Engineer: The target is acetone carboxylase from Agrococcus casei, with this sequence: MTMLGFGSTPTYPQCSKTACREEAKWVVNWRNPKIHDADRIKQWAACDDHRDELYDFVAARDFPVSITPFGIEVSEI

The starting nanobody, numbered sequentially rather than by an antibody scheme, is: QVQLVESGGGLVQAGGSLRLSCAASGYTISHYDHGWYRQAPGKERELVAGINYVGGRTYYADSVKGRFTISRDNAKNTVYLQMNSLKPEDTAVYYCAAESDYFGRPEYWGQGTQVTVSS

The two are predicted to dock like this:
Amino acid sequence: MTMLGFGSTPTYPQCSKTACREEAKWVVNWRNPKIHDADRIKQWAACDDHRDELYDFVAARDFPVSITPFGIEVSEI
Amino acid sequence: QVQLVESGGGLVQAGGSLRLSCAASGYTISHYDHGWYRQAPGKERELVAGINYVGGRTYYADSVKGRFTISRDNAKNTVYLQMNSLKPEDTAVYYCAAESDYFGRPEYWGQGTQVTVSS
Repeated sequence: MTMLGFGSTPTYPQCSKTACREEAKWVVNWRNPKIHDADRIKQWAACDDHRDELYDFVAARDFPVSITPFGIEVSEI
Repeated sequence: QVQLVESGGGLVQAGGSLRLSCAASGYTISHYDHGWYRQAPGKERELVAGINYVGGRTYYADSVKGRFTISRDNAKNTVYLQMNSLKPEDTAVYYCAAESDYFGRPEYWGQGTQVTVSS
């Protein structure tokens, strides 16, 4: 099989920004404190270009949020 | 139209196992977080297990840790709940939900599948 990308899912995480197909290097960890306990952590994947925008979107709502490099475990937020 | 259809429920003796399936249509499961919830008679619906679309991070309620496993198969557009070492207190209607990225809330629900564990 020599069809790169065709009919397959990338093996790397992709940025969560709508229509972005870049490899994510960061995770935006967040939770909605009205419905999530500290260990129920939602995650967006972010490339360098979209990391701060995704962070700011959640931070504007005063939700707990942090940025970690992809692959780093977060126990609570 | 978004649809979630659960299957795999039934009657099982304590100590047994069941695998629930949640077949999704109208959207791609790889773009949403999912959760399995359960509701026993007279009780509030509770989150049992969750899976993030990013990295496949999982969450389990303390009452099921080590016994239940949530998973997904993106090619089949299906989310699963493997339930092992079942107890009578696991008896409930089990619901699959797709969770909103915006606020992390369950947005779309299946019809539910009954799980009954006899002692």

Analyst: All structures and binding outcomes here come from a prediction model, and none is measured.

Engineer: The first step is F103L, in the binder's CDR3. How does it fare?

Analyst: It is a predicted gain and becomes the parent. Phe103 lies against the target's Arg61 and Phe63, with a backbone hydrogen bond to Asn32. Leucine gives up Arg61 but keeps the other two contacts. A smaller hydrophobic side chain may fit more easily here, though the contacts alone don't explain the gain.

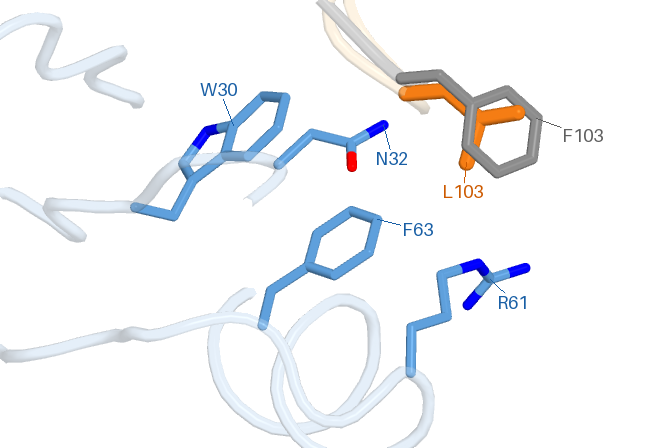
F103L is shown with the old side chain gray, the new one orange, and target residues Trp30, Asn32, Arg61 and Phe63 blue. Here and below, any dashes link polar atoms that lie close in one sampled model; only those that persist from model to model count as bonds in the text.

Engineer: What about Y53V and V54S together, in CDR2?

Analyst: The calculation strongly disfavors the pair, so the parent stays. The binder's Tyr53 hydrogen-bonds to target Ser16, while Val54 nestles against target Gln43, Trp44 and Ala45. The variant cannot be placed reliably on the target. Losing an aromatic ring or making a packing residue polar could each be responsible, and this step cannot separate them.

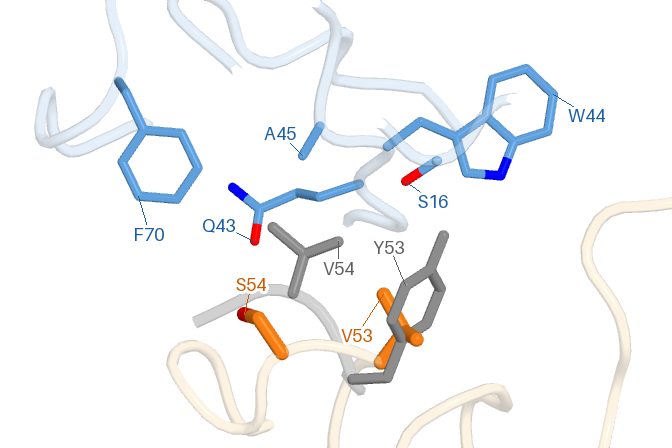
Y53V and V54S are laid onto the parent's pose near target Ser16, Gln43, Trp44 and Ala45.

Engineer: Back in CDR3, what does G104L do?

Analyst: It brings a large predicted loss and is dropped. Gly104 makes a backbone hydrogen bond to target His36. Leucine's backbone bonds to Asn32 instead, and it contacts target Trp30, Trp44, Phe57, Arg61 and Phe63. Meanwhile the binder's Leu103 loses its contacts, and its Arg105 leaves target Ile35. The added bulk apparently rearranges the loop at a cost that the new packing does not repay.

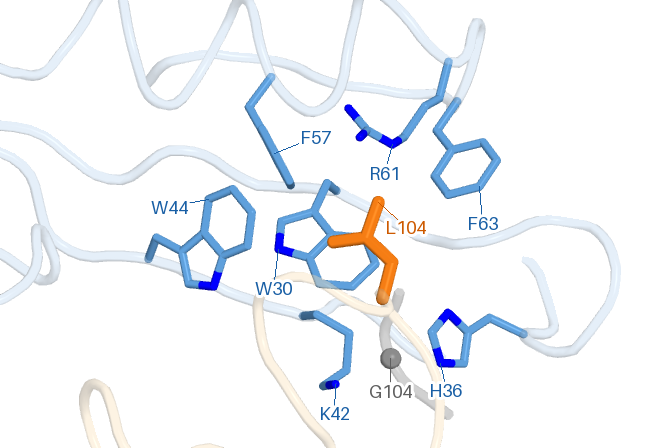
G104L appears among target Trp30, His36, Trp44, Phe57, Arg61 and Phe63.

Engineer: And N52Y, in CDR2?

Analyst: That is heavily disfavored, and Asn52 stays. Its small amide hydrogen-bonds to the target's Arg40 and Gln43 and to the backbone of Ile41. With tyrosine, no dependable binding arrangement emerges. A large ring probably cannot fit that space and reproduce those bonds.

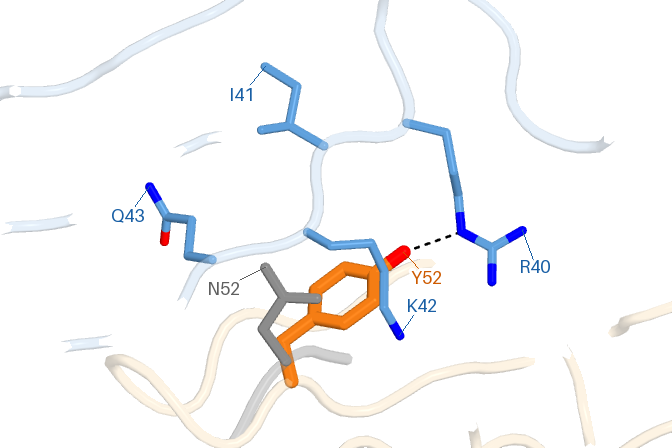
N52Y is drawn beside target Arg40, Ile41, Lys42 and Gln43.

Engineer: How do D101I and Y102W do as a pair in CDR3?

Analyst: The calculation favors them, and both carry forward. Asp101 has no consistent partner, whereas Ile101 makes a backbone hydrogen bond to target Trp44. Tyr102 rests on target Phe57, while Trp102 meets Ser16, Trp44 and Leu54. Elsewhere, the binder's Asn52 loses its bond to target Arg40, and Leu103 lets go of target Asn32 and Phe63. More hydrophobic surface around Trp44 plausibly outweighs that, but neither substitution can be credited alone.

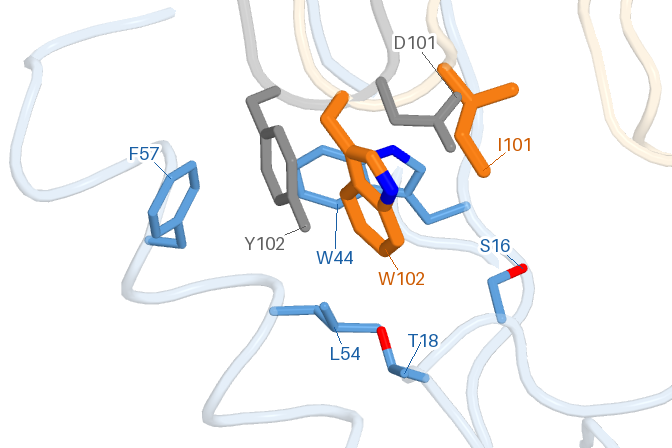
D101I and Y102W are shown with target Ser16, Trp44, Leu54 and Phe57.

Engineer: What happens when G55L adds a side chain in CDR2?

Analyst: The prediction is essentially unchanged, so the parent keeps glycine. Gly55 has no stable contact, and leucine reaches target Phe70 and Gly71. The binder's Arg57 also gains hydrogen bonds to the target backbone at Asp39 and Ser75, and its Lys65 forms a salt bridge with Asp39. These additions bring no evident benefit, for reasons the contacts don't reveal.

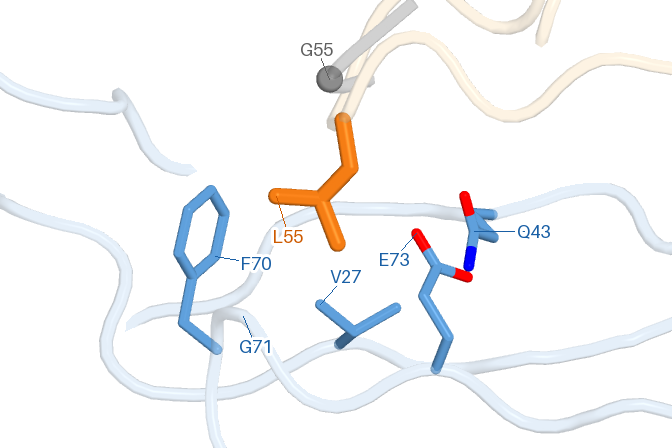
G55L is pictured near target Phe70, Gly71 and Glu73.

Engineer: Next is E99Q, in CDR3. What is the result?

Analyst: A large predicted loss, so Glu99 remains. The glutamate forms salt bridges with the target's Arg40 and Lys42. Glutamine is nearly the same size but neutral, and the model finds no convincing complex with it. Since the shape changes so little, the negative charge is probably what matters.

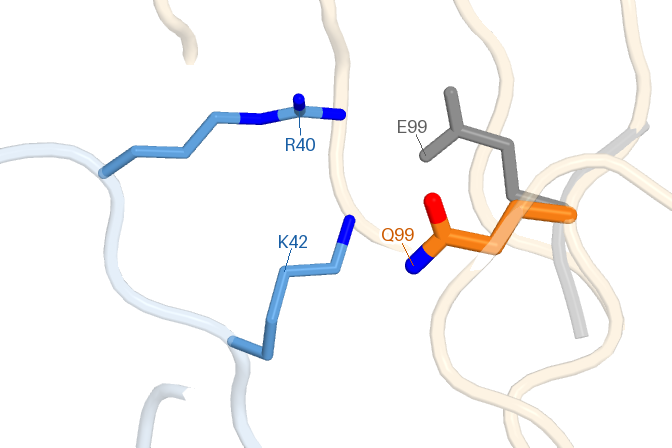
E99Q is laid onto the parent's pose beside target Arg40 and Lys42.

Engineer: How does Y53R fare in CDR2?

Analyst: It is strongly disfavored and set aside. Tyr53 both hydrogen-bonds to target Ser16 and leans against it, while arginine retains only the bond. The binder's Val54 loses target Phe70, and Gly104 loses its bond to target His36, although Trp102 and Leu103 in CDR3 pick up contacts. A long, flexible, charged chain seems a poor stand-in for a ring, even with the hydrogen bond intact.

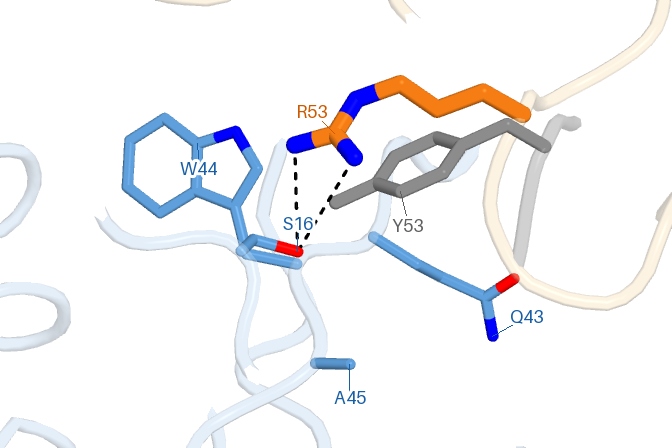
Y53R appears with target Ser16, Gln43, Trp44 and Ala45.

Engineer: I101L exchanges one isomer for another in CDR3. What follows?

Analyst: The predicted loss is large, and the parent keeps isoleucine. Both residues make the backbone hydrogen bond to target Trp44. In the variant, Trp102 also gains target Phe57, and Leu103 regains its bond to target Asn32, so the contacts don't account for the result. One possibility is that isoleucine's branch next to the backbone helps hold the loop in shape.

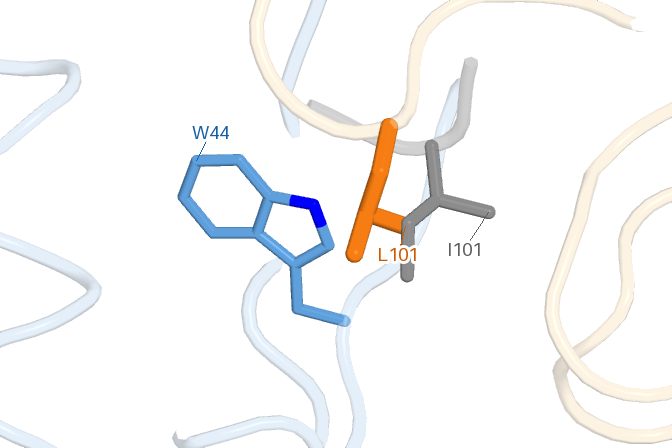
I101L is shown next to target Trp44.

Engineer: What about Y59V, in CDR2?

Analyst: The calculation disfavors it sharply, so Tyr59 stays. Tyrosine lies along target Arg40. Valine still touches that residue, but the binder shifts on the target, and its Arg57 gains a bond to the backbone of target Asp39. An aromatic ring offers arginine a broad, flat surface, which may steady the binder in a way that short valine cannot.

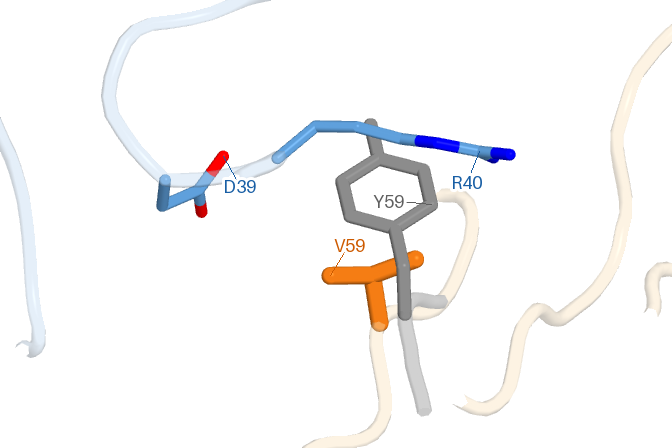
Y59V is drawn with target Asp39 and Arg40.

Engineer: And an acidic residue in CDR2, with Y53E?

Analyst: That gives a large predicted loss and is not kept. The parent's Tyr53 bonds and packs with target Ser16, but the glutamate variant has no trustworthy placement to compare. With arginine also disfavored, this position seems ill suited to flexible, charged side chains of either sign.

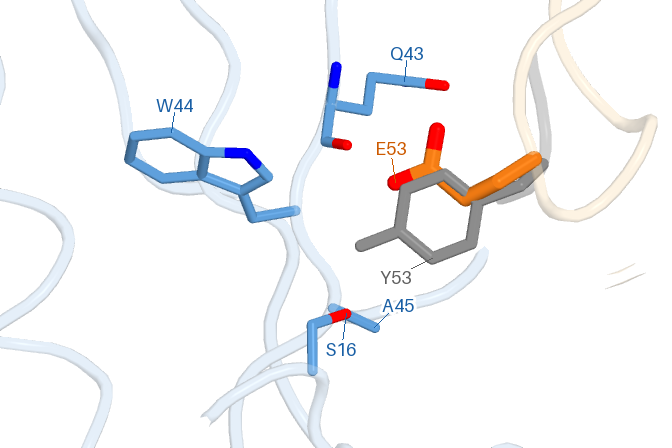
Y53E is laid onto the parent's pose near target Ser16, Gln43, Trp44 and Ala45.

Engineer: What does N52R do next door?

Analyst: It is strongly disfavored by the calculation, leaving the parent as it is. Asn52 hydrogen-bonds to target Gln43 and the backbone of Ile41, and with arginine the model cannot settle on a bound arrangement. Arginine can donate hydrogen bonds but, like tyrosine, is much larger than asparagine. That suggests a site with room only for a compact residue.

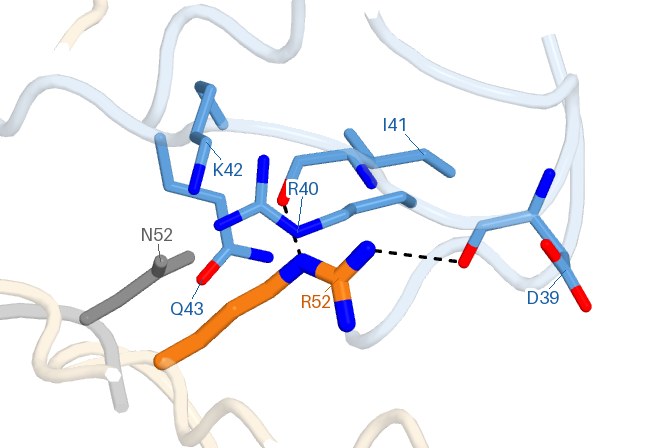
N52R appears beside target Arg40, Ile41, Lys42 and Gln43.

Engineer: Still in CDR2, how does R57K compare?

Analyst: It comes out about level, and Arg57 is retained. Both residues lie against target Ile41 and Gln43 and hydrogen-bond to the backbone of Val74. Lysine also shows a salt bridge with target Glu73, as arginine does in the starting design. Either long, positive side chain appears able to fill this role.

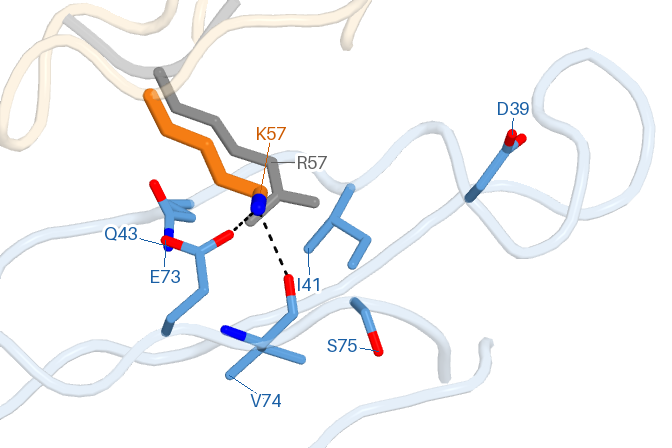
R57K is pictured with target Ile41, Gln43, Glu73 and Val74.

Engineer: What is the outcome for Y53H, in the same loop?

Analyst: A predicted gain, which makes this the new parent. Histidine preserves the hydrogen bond to target Ser16, and its packing partner is Trp44 where tyrosine's is Ser16. Unlike arginine and glutamate, it remains a flat aromatic ring, and its smaller size may let it bond to the serine while fitting against the tryptophan.

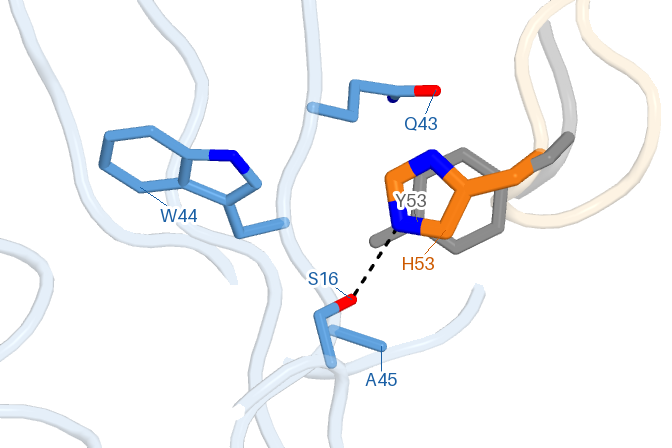
Y53H is shown among target Ser16, Gln43, Trp44 and Ala45.

Engineer: And L103M, in CDR3?

Analyst: The calculation shows no clear preference, so leucine stays. In this parent, Leu103 only grazes target Trp30 and Ile35, and methionine does likewise. With so little contact, exchanging similar hydrophobic residues probably matters little.

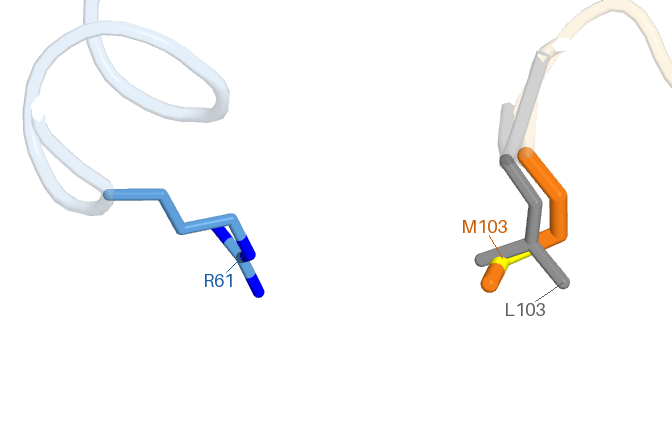
L103M is drawn with target Arg61.

Engineer: How does I101M fare in that loop?

Analyst: It is heavily disfavored, and Ile101 remains. Isoleucine now rests against target Trp44 as well as making its backbone bond. Methionine keeps both contacts and adds target Ser16. Other contacts appear elsewhere, but the binder's framework Leu47 loses target Arg40, and its Arg57 loses target Gln43. Like leucine, methionine lacks a branch next to the backbone, which again suggests that shape matters beyond hydrophobicity.

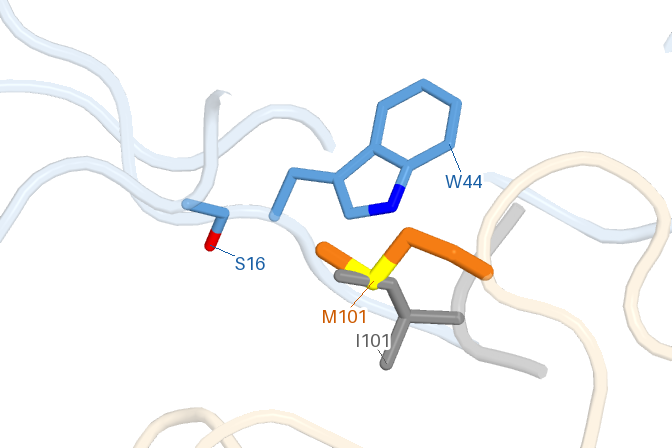
I101M appears next to target Ser16 and Trp44.

Engineer: What about D33Y, in CDR1?

Analyst: The predicted loss is large, so the parent keeps Asp33. The aspartate sits against target Lys42 and forms a salt bridge with it, while the tyrosine variant yields no reliable complex. Losing the charge, adding bulk, or both could be the cause.

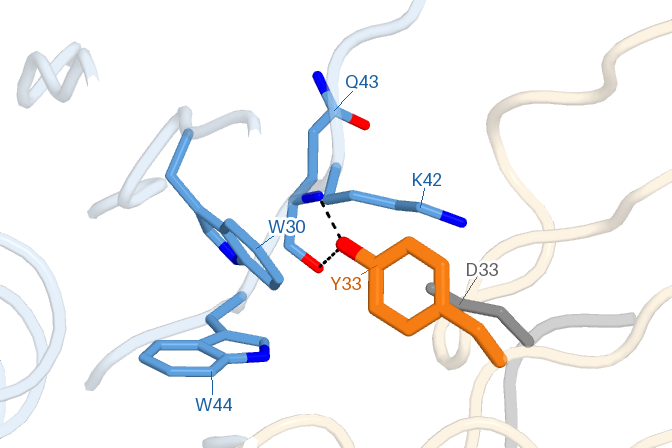
D33Y is shown with target Trp30, Lys42, Gln43 and Trp44.

Engineer: Which design is best overall?

Analyst: The one carrying Y53H, D101I, Y102W and F103L. The calculation strongly favors it over the start, and its interface is predicted with confidence. Its sequence is: QVQLVESGGGLVQAGGSLRLSCAASGYTISHYDHGWYRQAPGKERELVAGINHVGGRTYYADSVKGRFTISRDNAKNTVYLQMNSLKPEDTAVYYCAAESIWLGRPEYWGQGTQVTVSS

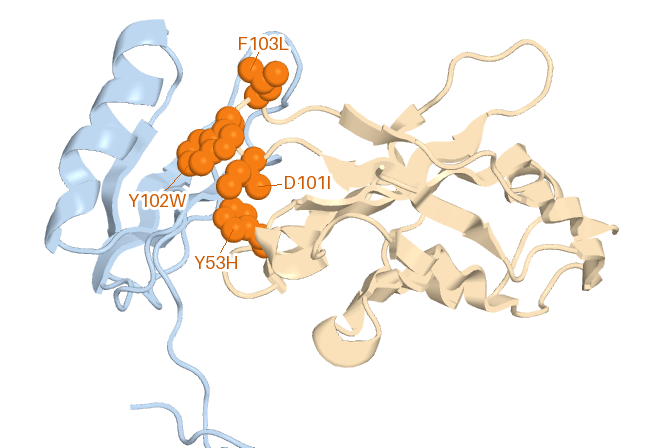
The whole final complex is shown with the target pale blue, the binder pale orange, and side chains that differ from the start as orange spheres.

Engineer: So what does this target want from a binder?

Analyst: The predictions favor acidic residues facing its basic patch, with the binder's Asp33 paired to target Lys42 and Glu99 to both Arg40 and Lys42. In CDR2, they favor compact, polar Asn52, the small ring of His53 by target Ser16 and Trp44, and aromatic Tyr59 against target Arg40. The binder's Val54 supplies hydrophobic packing, though it is never changed alone, and position 57 accepts arginine or lysine.

In CDR3, they favor Ile101 and Trp102 together around target Trp44, leucine or methionine at 103, and Gly104 with its backbone bond to target His36.

The substitutions to avoid, by these predictions, are those that remove either acid, add bulk at binder positions 52 or 104, put a flexible charged chain at 53, shrink 59 to valine, or replace Ile101 with leucine or methionine. Extra contacts alone do not ensure a predicted gain.